# Mutating a minibinder against a DUF1801 domain-containing protein

The binder covered a patch of strands and loops on a DUF1801 domain-containing protein from Actinomycetes, where aromatic side chains lay among arginines, lysines and other polar groups.

Target sequence: MPYPKRDNPDDYFDRLEPHQRPHLDQLRAISNEYVDRVSEELRWNQPAYIADGTQWMLQAFKNHCSLRFTPAFFESWQQTVANAGYEHGAGFLKIRYDQEVPADLCRQLIDAKLSDAKLSE

Starting binder, 88 residues: PPEYIRIIQSLIRAVQESEKPDYQKTFASMRKAAEAAAGNPKAQALVKETLIDAMAVHEDADPDDAEHMKHLMLDFLEELLADLEALQ

Backbone model:
């Protein structure tokens, strides 16, 4: 069965399953707080937040959703995410649908990514 | 077509035709495509960037939803192919 190509970010979020929708809508709302510095686009059929290159991405899976960065950026955040009670991978925060979205932590991650304080020079 | 495009075309077919694709082989072939694209820096960067995110999604995905993983991988490969063809 084909998984249809999304036309635009609205289409991605419109096709979410009911159990995914509250979490992904919240992550989208958080991400849209930054639209003066990034644009919301699709990249590889996933929501992506773009400035000079992709800054972060959102992804809905069957059992969890994710806020994804690069491993190089995220490495210094892995322990903080774990201490907050969330799973992670090399470059991403994982949020099960039975957990609350850690909105303040998500904002801290995005603020850090955009501040360039950890990536410079 | 250039070798790196032929490699991606073959990968798309291989993933489409398999019920349970071997994604480690997929990633290995994408690395070969990046090597084959060394003479075209824009193409090489596209292959490398796509590979990094495809591996991240593979690490992130639910293990009990193989059909979704297959569609995600095809999304990566098909968009990569379109972008590479646009550079020609």
């Amino acid at each position: 069965m084909p998984y249809p190509k999304r036309d635009n970010p609205d289409d991605y979020f419109d096709r979410l399953e009911p159990h995914q929708r509250p979490h992904l809508d919240q992550l989208r709302a958080i991400s849209n707080e930054y639209v003066d510095r990034v644009s919301e686009e699709l990249r590889w059929n996933q929501p992506a937040y773009i400035a000079d290159g992709t800054q972060w991405m959102l992804q809905a899976f069957k059992n969890h959703c994710s806020l994804r960065f690069t491993p190089a950026f995220f490495e210094s955040w892995q322990q903080t995410v774990a201490n907050a009670g969330y799973e992670h991978g090399a470059g991403f925060l994982k949020i099960r649908y039975d957990q609350e979205v850690p909105a303040d932590l998500c904002r801290q991650l995005i603020d850090a990514k955009l501040s360039d304080a950890k990536l410079s020079e | 077509p250039p070798e790196y495009i032929r490699i991606i075309q073959s990968l798309i077919r291989a993933v489409q035709e398999s019920e349970k694709p071997d994604y480690q082989k997929t990633f290995a072939s994408m690395r070969k495509a990046a090597e084959a694209a060394a003479g075209n820096p824009k193409a090489q960067a596209l292959v490398k960037e796509t590979l990094i995110d495809a591996m991240a999604v593979h690490e992130d995905a639910d293990p009990d939803d193989a059909e979704h993983m297959k569609h995600l991988m095809l999304d990566f490969l098909e968009e990569l192919l379109a972008d590479l063809e646009a550079l020609q």

The binder's third and fourth helices and their connecting loop lay across target Trp44, Phe61, Arg68 and Phe92. All structures and outcomes here came from comparing computed models, and none was measured.

## Round 1: glutamate in place of Gln9, glutamine in place of His71

Binding was evaluated for these two mutations, which together neither helped nor hurt it in the prediction. Binder position 9 stayed off the interface. Gln71 still rested against target Tyr3, but lacked the histidine's hydrogen bond to that backbone and its contact with target Met1, so both seemed dispensable.

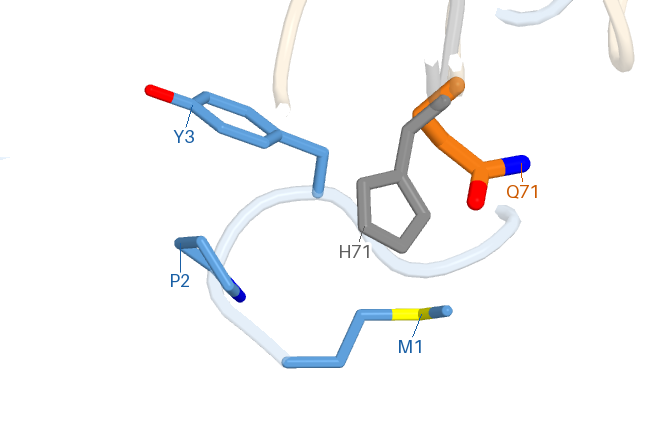
Glutamine (orange) in place of His71 (gray), with target Met1, Pro2 and Tyr3 in blue. Each close-up shows one of several predicted models, with close polar atoms joined by dashes; the text goes by what most predictions agree on, which may be fewer bonds.

## Round 2: tryptophan in place of Asp64

This mutation was binding-neutral in the model. The aspartate, in the binder's loop, had hydrogen-bonded to target Asn63, while the tryptophan found no lasting partner. Packing gained elsewhere, on target Trp44 and Phe92, may have offset the bonds the loop lost.

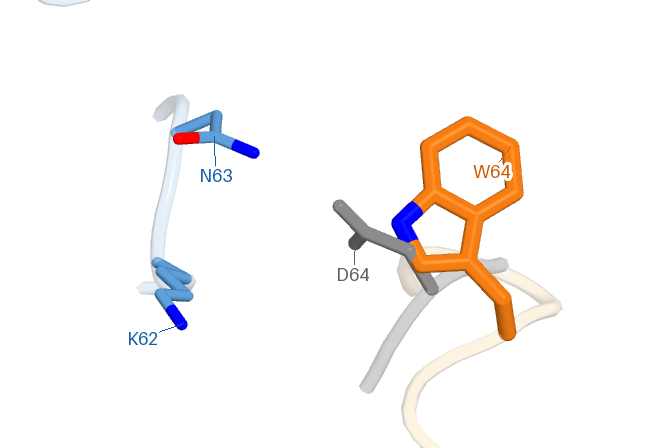
Tryptophan in place of Asp64, with target Lys62 and Asn63.

## Round 3: alanine in place of Asp60

When the binder carried alanine here, its predicted affinity fell. This third-helix position kept its packing against target Phe61 and Phe92 and its backbone hydrogen bond to target His64. The carboxylate's bonds to target His64 and Ser66 disappeared, which probably explained the loss.

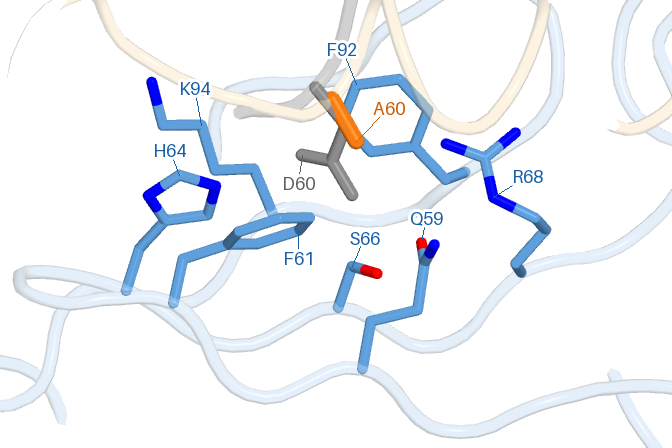
Alanine in place of Asp60, with target Phe61, His64, Ser66 and Phe92.

## Round 4: serine in place of Ala56

Here is what serine did to this binder: it raised the computed affinity. The third-helix alanine had only grazed target Arg68 and Phe92, whereas serine hydrogen-bonded to that arginine, apparently supplying a polar partner with little added bulk. This variant became the running best.

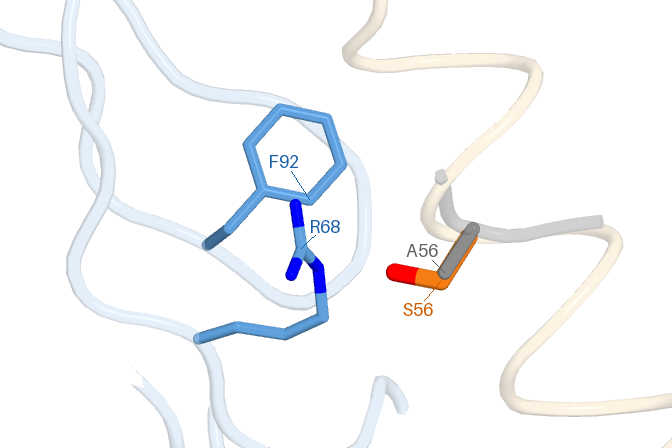
Serine in place of Ala56, with target Arg68 and Phe92.

## Round 5: alanine in place of Leu11

With this mutation, the binder was predicted to bind as before. Neither side chain, on the first helix, engaged the target. A salt bridge that the running best made between binder Asp60 and target Arg68 vanished at no evident cost. The mutation was set aside.

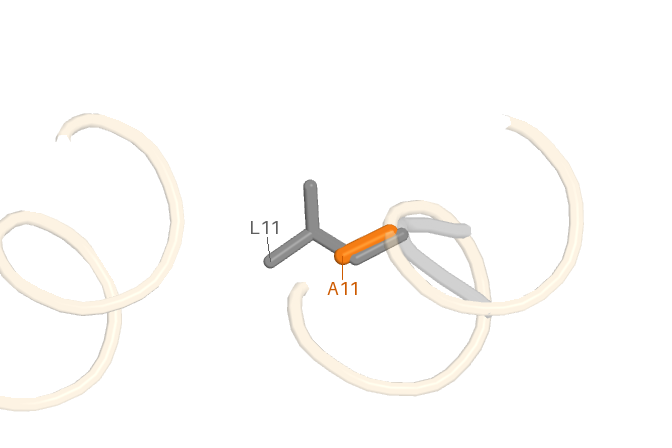
Alanine in place of Leu11, with no target residue close enough to draw.

## Round 6: aspartate in place of Glu49

Aspartate was evaluated next, and the modelled binder was about as tight as the running best. Shortening this third-helix acid removed its salt bridge to target Arg43, and binder Glu79 lost its bridge to target Lys5. Neither pairing appeared essential.

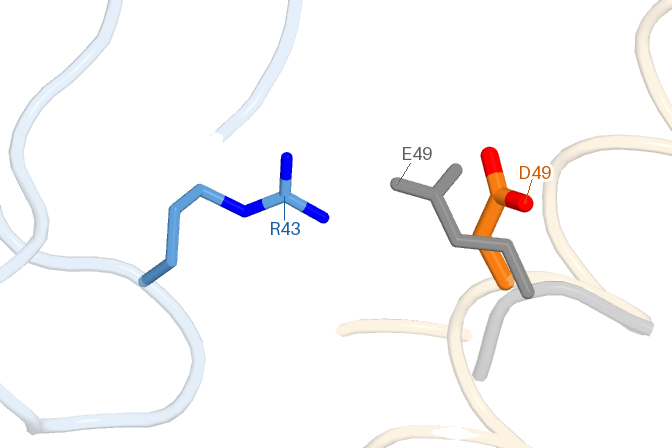
Aspartate in place of Glu49, with target Arg43.

## Round 7: glutamate in place of His68

Binding was computed for this mutation, which neither helped nor hurt. The fourth-helix histidine had leaned on target Tyr3 and Phe61. Glutamate stayed against the phenylalanine and hydrogen-bonded to the tyrosine, seemingly an even trade.

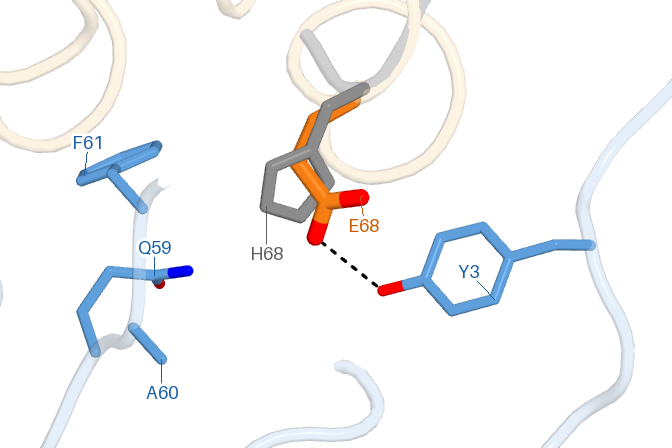
Glutamate in place of His68, with target Tyr3 and Phe61.

## Round 8: tryptophan in place of Ser56

Tryptophan was a loss for predicted binding. Its ring reached target Thr70 and Pro71 but gave up the serine's hydrogen bond to target Arg68. Binder Glu59 also let go of target Gly89 and Ala90, suggesting that the bulk disturbed its neighbours.

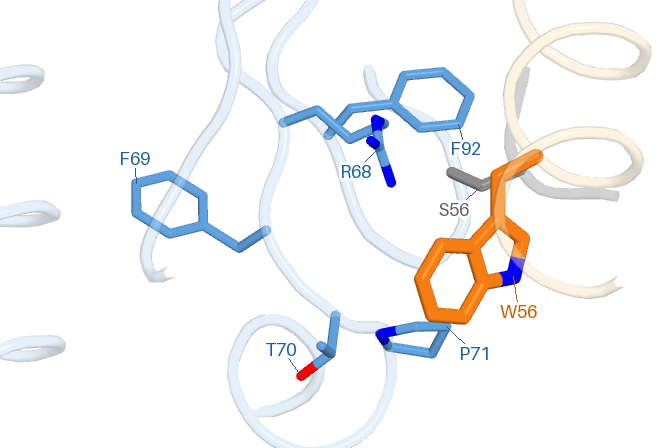
Tryptophan in place of Ser56, with target Arg68, Thr70 and Pro71.

## Round 9: arginine in place of Gln9

When the binder carried arginine here, its modelled affinity held steady. Neither residue made lasting contact with the target from the first helix, so the added charge presumably had little to act on.

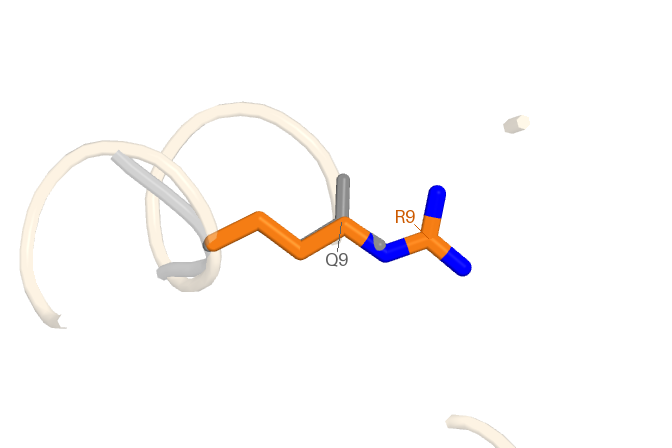
Arginine in place of Gln9, with no target residue near enough to show.

## Round 10: methionine in place of Glu59

Methionine lowered this binder's predicted affinity. The third-helix glutamate had lain against target Gly89 and Phe92 and hydrogen-bonded to the backbone of target Ala90. Methionine merely brushed the phenylalanine, and salt bridges elsewhere also lapsed. The carboxylate had probably pinned the helix to this target loop.

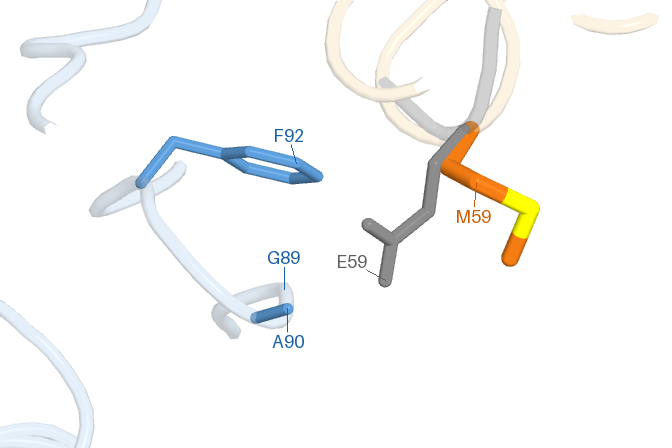
Methionine in place of Glu59, with target Gly89, Ala90 and Phe92.

## Round 11: isoleucine in place of Asp60

With isoleucine, the binder was expected to bind far less readily. The branched hydrocarbon pressed against target Phe61, His64, Phe92 and Lys94, but could not reproduce the side-chain hydrogen bonds to target His64 and Ser66 or the salt bridge to target Arg68. Extra packing seemed a poor substitute at this partly polar site.

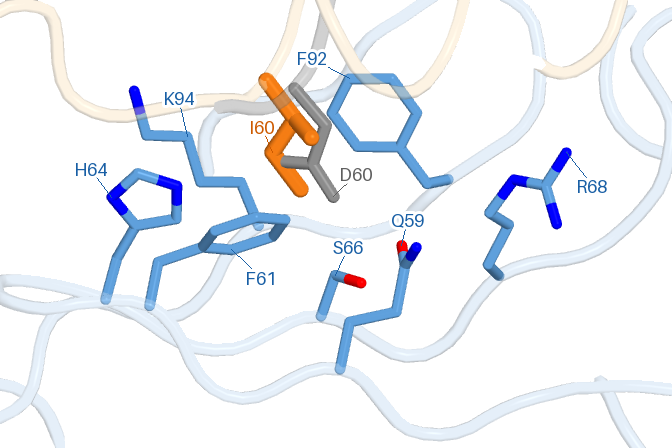
Isoleucine in place of Asp60, with target His64, Ser66, Arg68 and Lys94.

## Round 12: alanine in place of Leu11, leucine in place of Met69

This pair was evaluated together, and the result was a tighter predicted binder than the running best. Neither position held the target directly, although binder Asp53 took over from Asp60 in the salt bridge to target Arg68, and binder Ser56 met target Phe92.

Ala11 alone had been neutral, which pointed to the fourth-helix Leu69 or to the combination. The contacts gave no clear mechanism. Both mutations were carried forward.

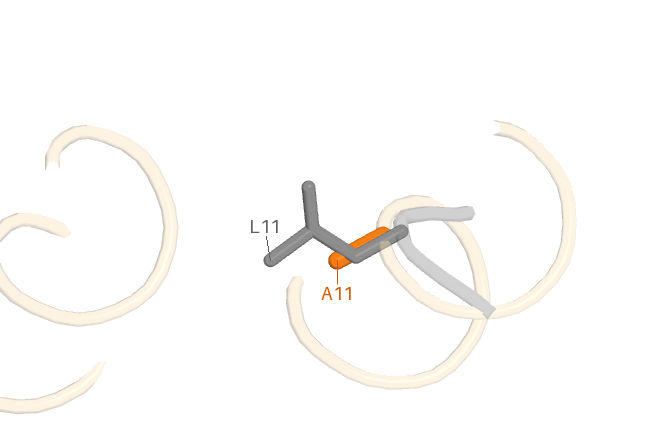
Alanine in place of Leu11, with no target residue within drawing range.

## Round 13: tryptophan in place of Glu59, leucine in place of Asp75

Binding was evaluated for these mutations, which hurt it badly in the prediction. Binder Glu59 had hydrogen-bonded to the backbone of target Ala90, and fourth-helix Asp75 to target Asn45. With both acids swapped for hydrophobic residues, the binder could not be placed reliably, and the blame could not be divided.

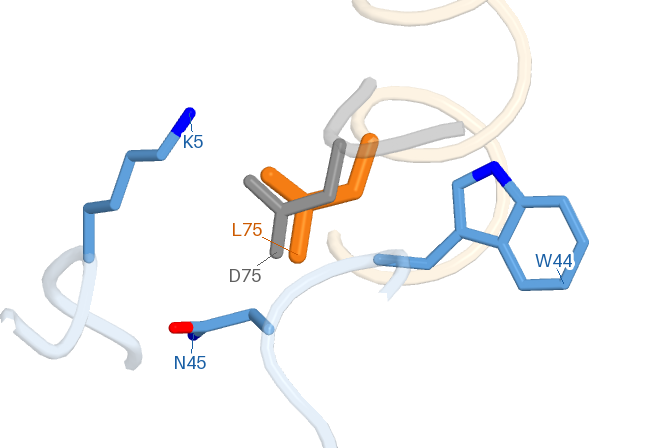
Leucine in place of Asp75, with target Lys5, Trp44 and Asn45.

## Round 14: tyrosine in place of Asp60

Tyrosine was a large loss for predicted binding. The complex was too uncertain for new contacts to be read. The ring plausibly could not fit where aspartate had bonded to target His64 and Ser66, between target Phe61 and Phe92.

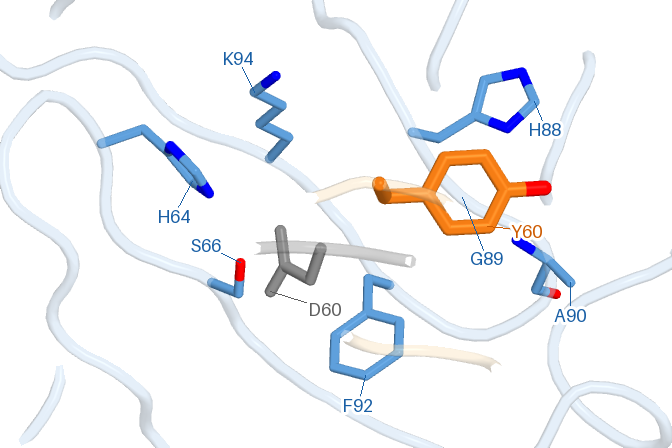
Tyrosine in place of Asp60, with target His64, Ser66 and Phe92.

## Round 15: glutamate in place of His68

When the updated running best carried this mutation, its computed affinity again held steady. Glutamate hydrogen-bonded to target Tyr3 and stayed against it, but left target Phe61. Binder Asp65 picked up that phenylalanine, perhaps compensating.

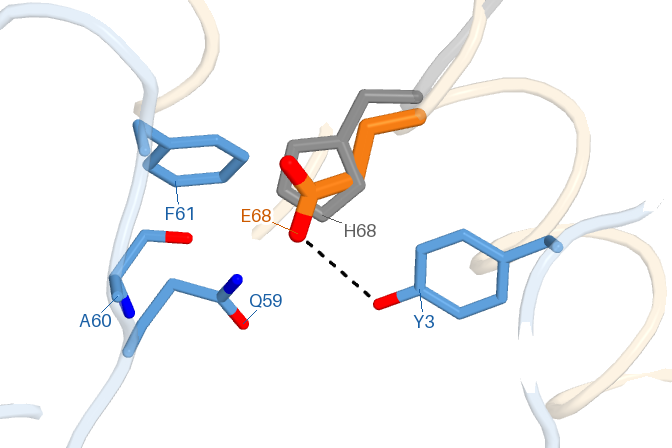
Glutamate in place of His68, with target Tyr3, Gln59, Ala60 and Phe61.

## Round 16: tyrosine in place of Asp53

Here is what tyrosine did at this position: it raised the predicted affinity. The third-helix aspartate had touched target Trp44 and formed a salt bridge with target Arg68. The ring instead spread across target Trp44, Thr54, Met57, Arg68 and Thr70, while binder Ser56 bonded to the arginine through both backbone and side chain. Broad packing apparently outweighed the lost charge pair, and the mutation joined the running best.

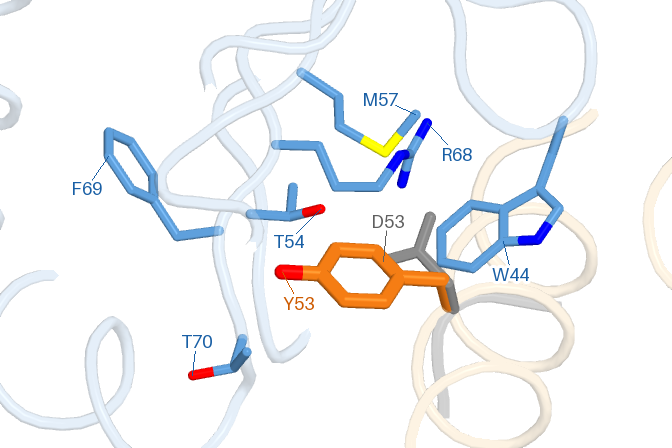
Tyrosine in place of Asp53, with target Trp44, Thr54, Met57, Arg68 and Thr70.

## Round 17: aspartate in place of His68, glutamine in place of Glu79

With both mutations, the binder was predicted to bind less readily. Binder Asp68 added a hydrogen bond to target Tyr3. Fourth-helix Gln79 still touched target Trp44, but lost the bond to its backbone and the salt bridge to target Lys5. The binder shifted, and its Glu59 came away from the target. Earlier tolerance of an acid at position 68 made Gln79 the likelier cause, though neither mutation was tested alone.

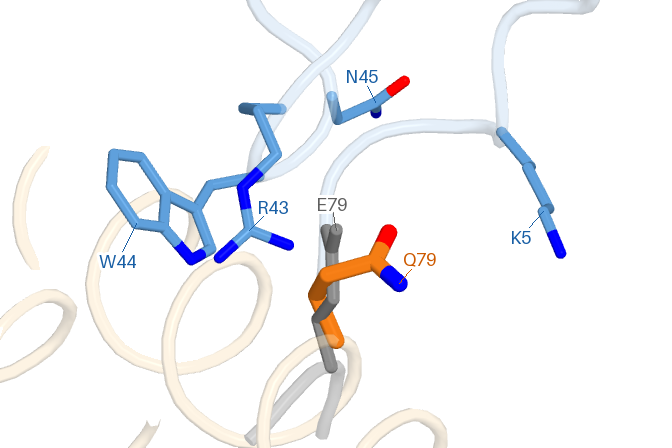
Glutamine in place of Glu79, with target Lys5, Arg43 and Trp44.

## Round 18: tyrosine in place of Val57

This mutation was evaluated, and the modelled binder was looser than the running best. The third-helix valine had touched target Arg68, and tyrosine also reached target Gln46, Met57 and Gln59. However, binder Tyr53 and Asp60 lost their packing against the arginine, and Asp60 lost its backbone bond to target His64, suggesting crowding.

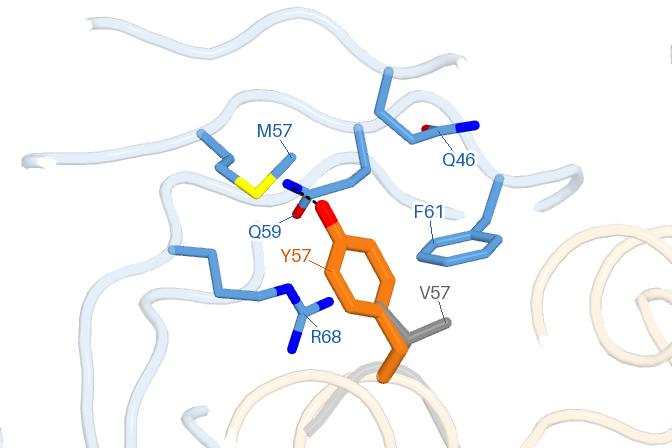
Tyrosine in place of Val57, with target Gln46, Met57, Gln59 and Arg68.

## Round 19: tryptophan in place of Glu49

Binding was computed for tryptophan here, which neither helped nor hurt. The salt bridge to target Arg43 gave way to glancing contact with target Thr70, Ser120 and Glu121. As with aspartate, this position seemed permissive.

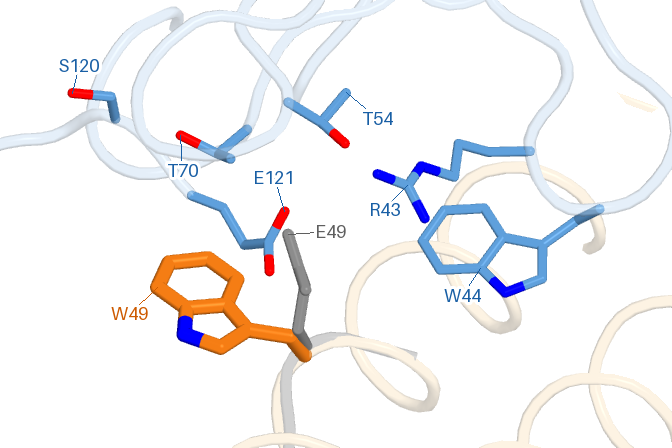
Tryptophan in place of Glu49, with target Arg43, Thr70, Ser120 and Glu121.

## The resulting design and the target's preferences

The overall best carried alanine in place of Leu11, tyrosine in place of Asp53, serine in place of Ala56 and leucine in place of Met69. It ranked far above the start in predicted binding, with a confidently modelled interface.

Final sequence: PPEYIRIIQSAIRAVQESEKPDYQKTFASMRKAAEAAAGNPKAQALVKETLIYAMSVHEDADPDDAEHLKHLMLDFLEELLADLEALQ

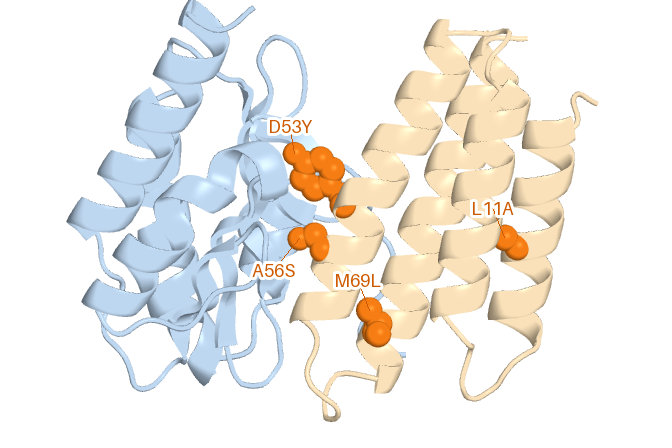
The whole final complex, with the target pale blue, the binder pale orange and the mutated side chains as orange spheres.

The predictions favored an interface centred on the binder's third helix. They preferred tyrosine at 53 to cover the patch beside target Trp44, a small hydrogen-bonding serine at 56 for target Arg68, and a compact valine at 57. They also favored glutamate at 59 for the backbone of target Ala90 and, most clearly, aspartate at 60 for target His64 and Ser66.

On the fourth helix, the case for keeping Asp75 and Glu79, and for Leu69 away from the interface, rested on paired mutations. Binder positions 9, 11, 49, 64, 68 and 71 each tolerated change.

The predictions argued against bulky rings at binder positions 56, 57 and 60, and against replacing the acids at 59 and 60 with nonpolar side chains. Added packing seemed to pay only where the central hydrogen bonds survived.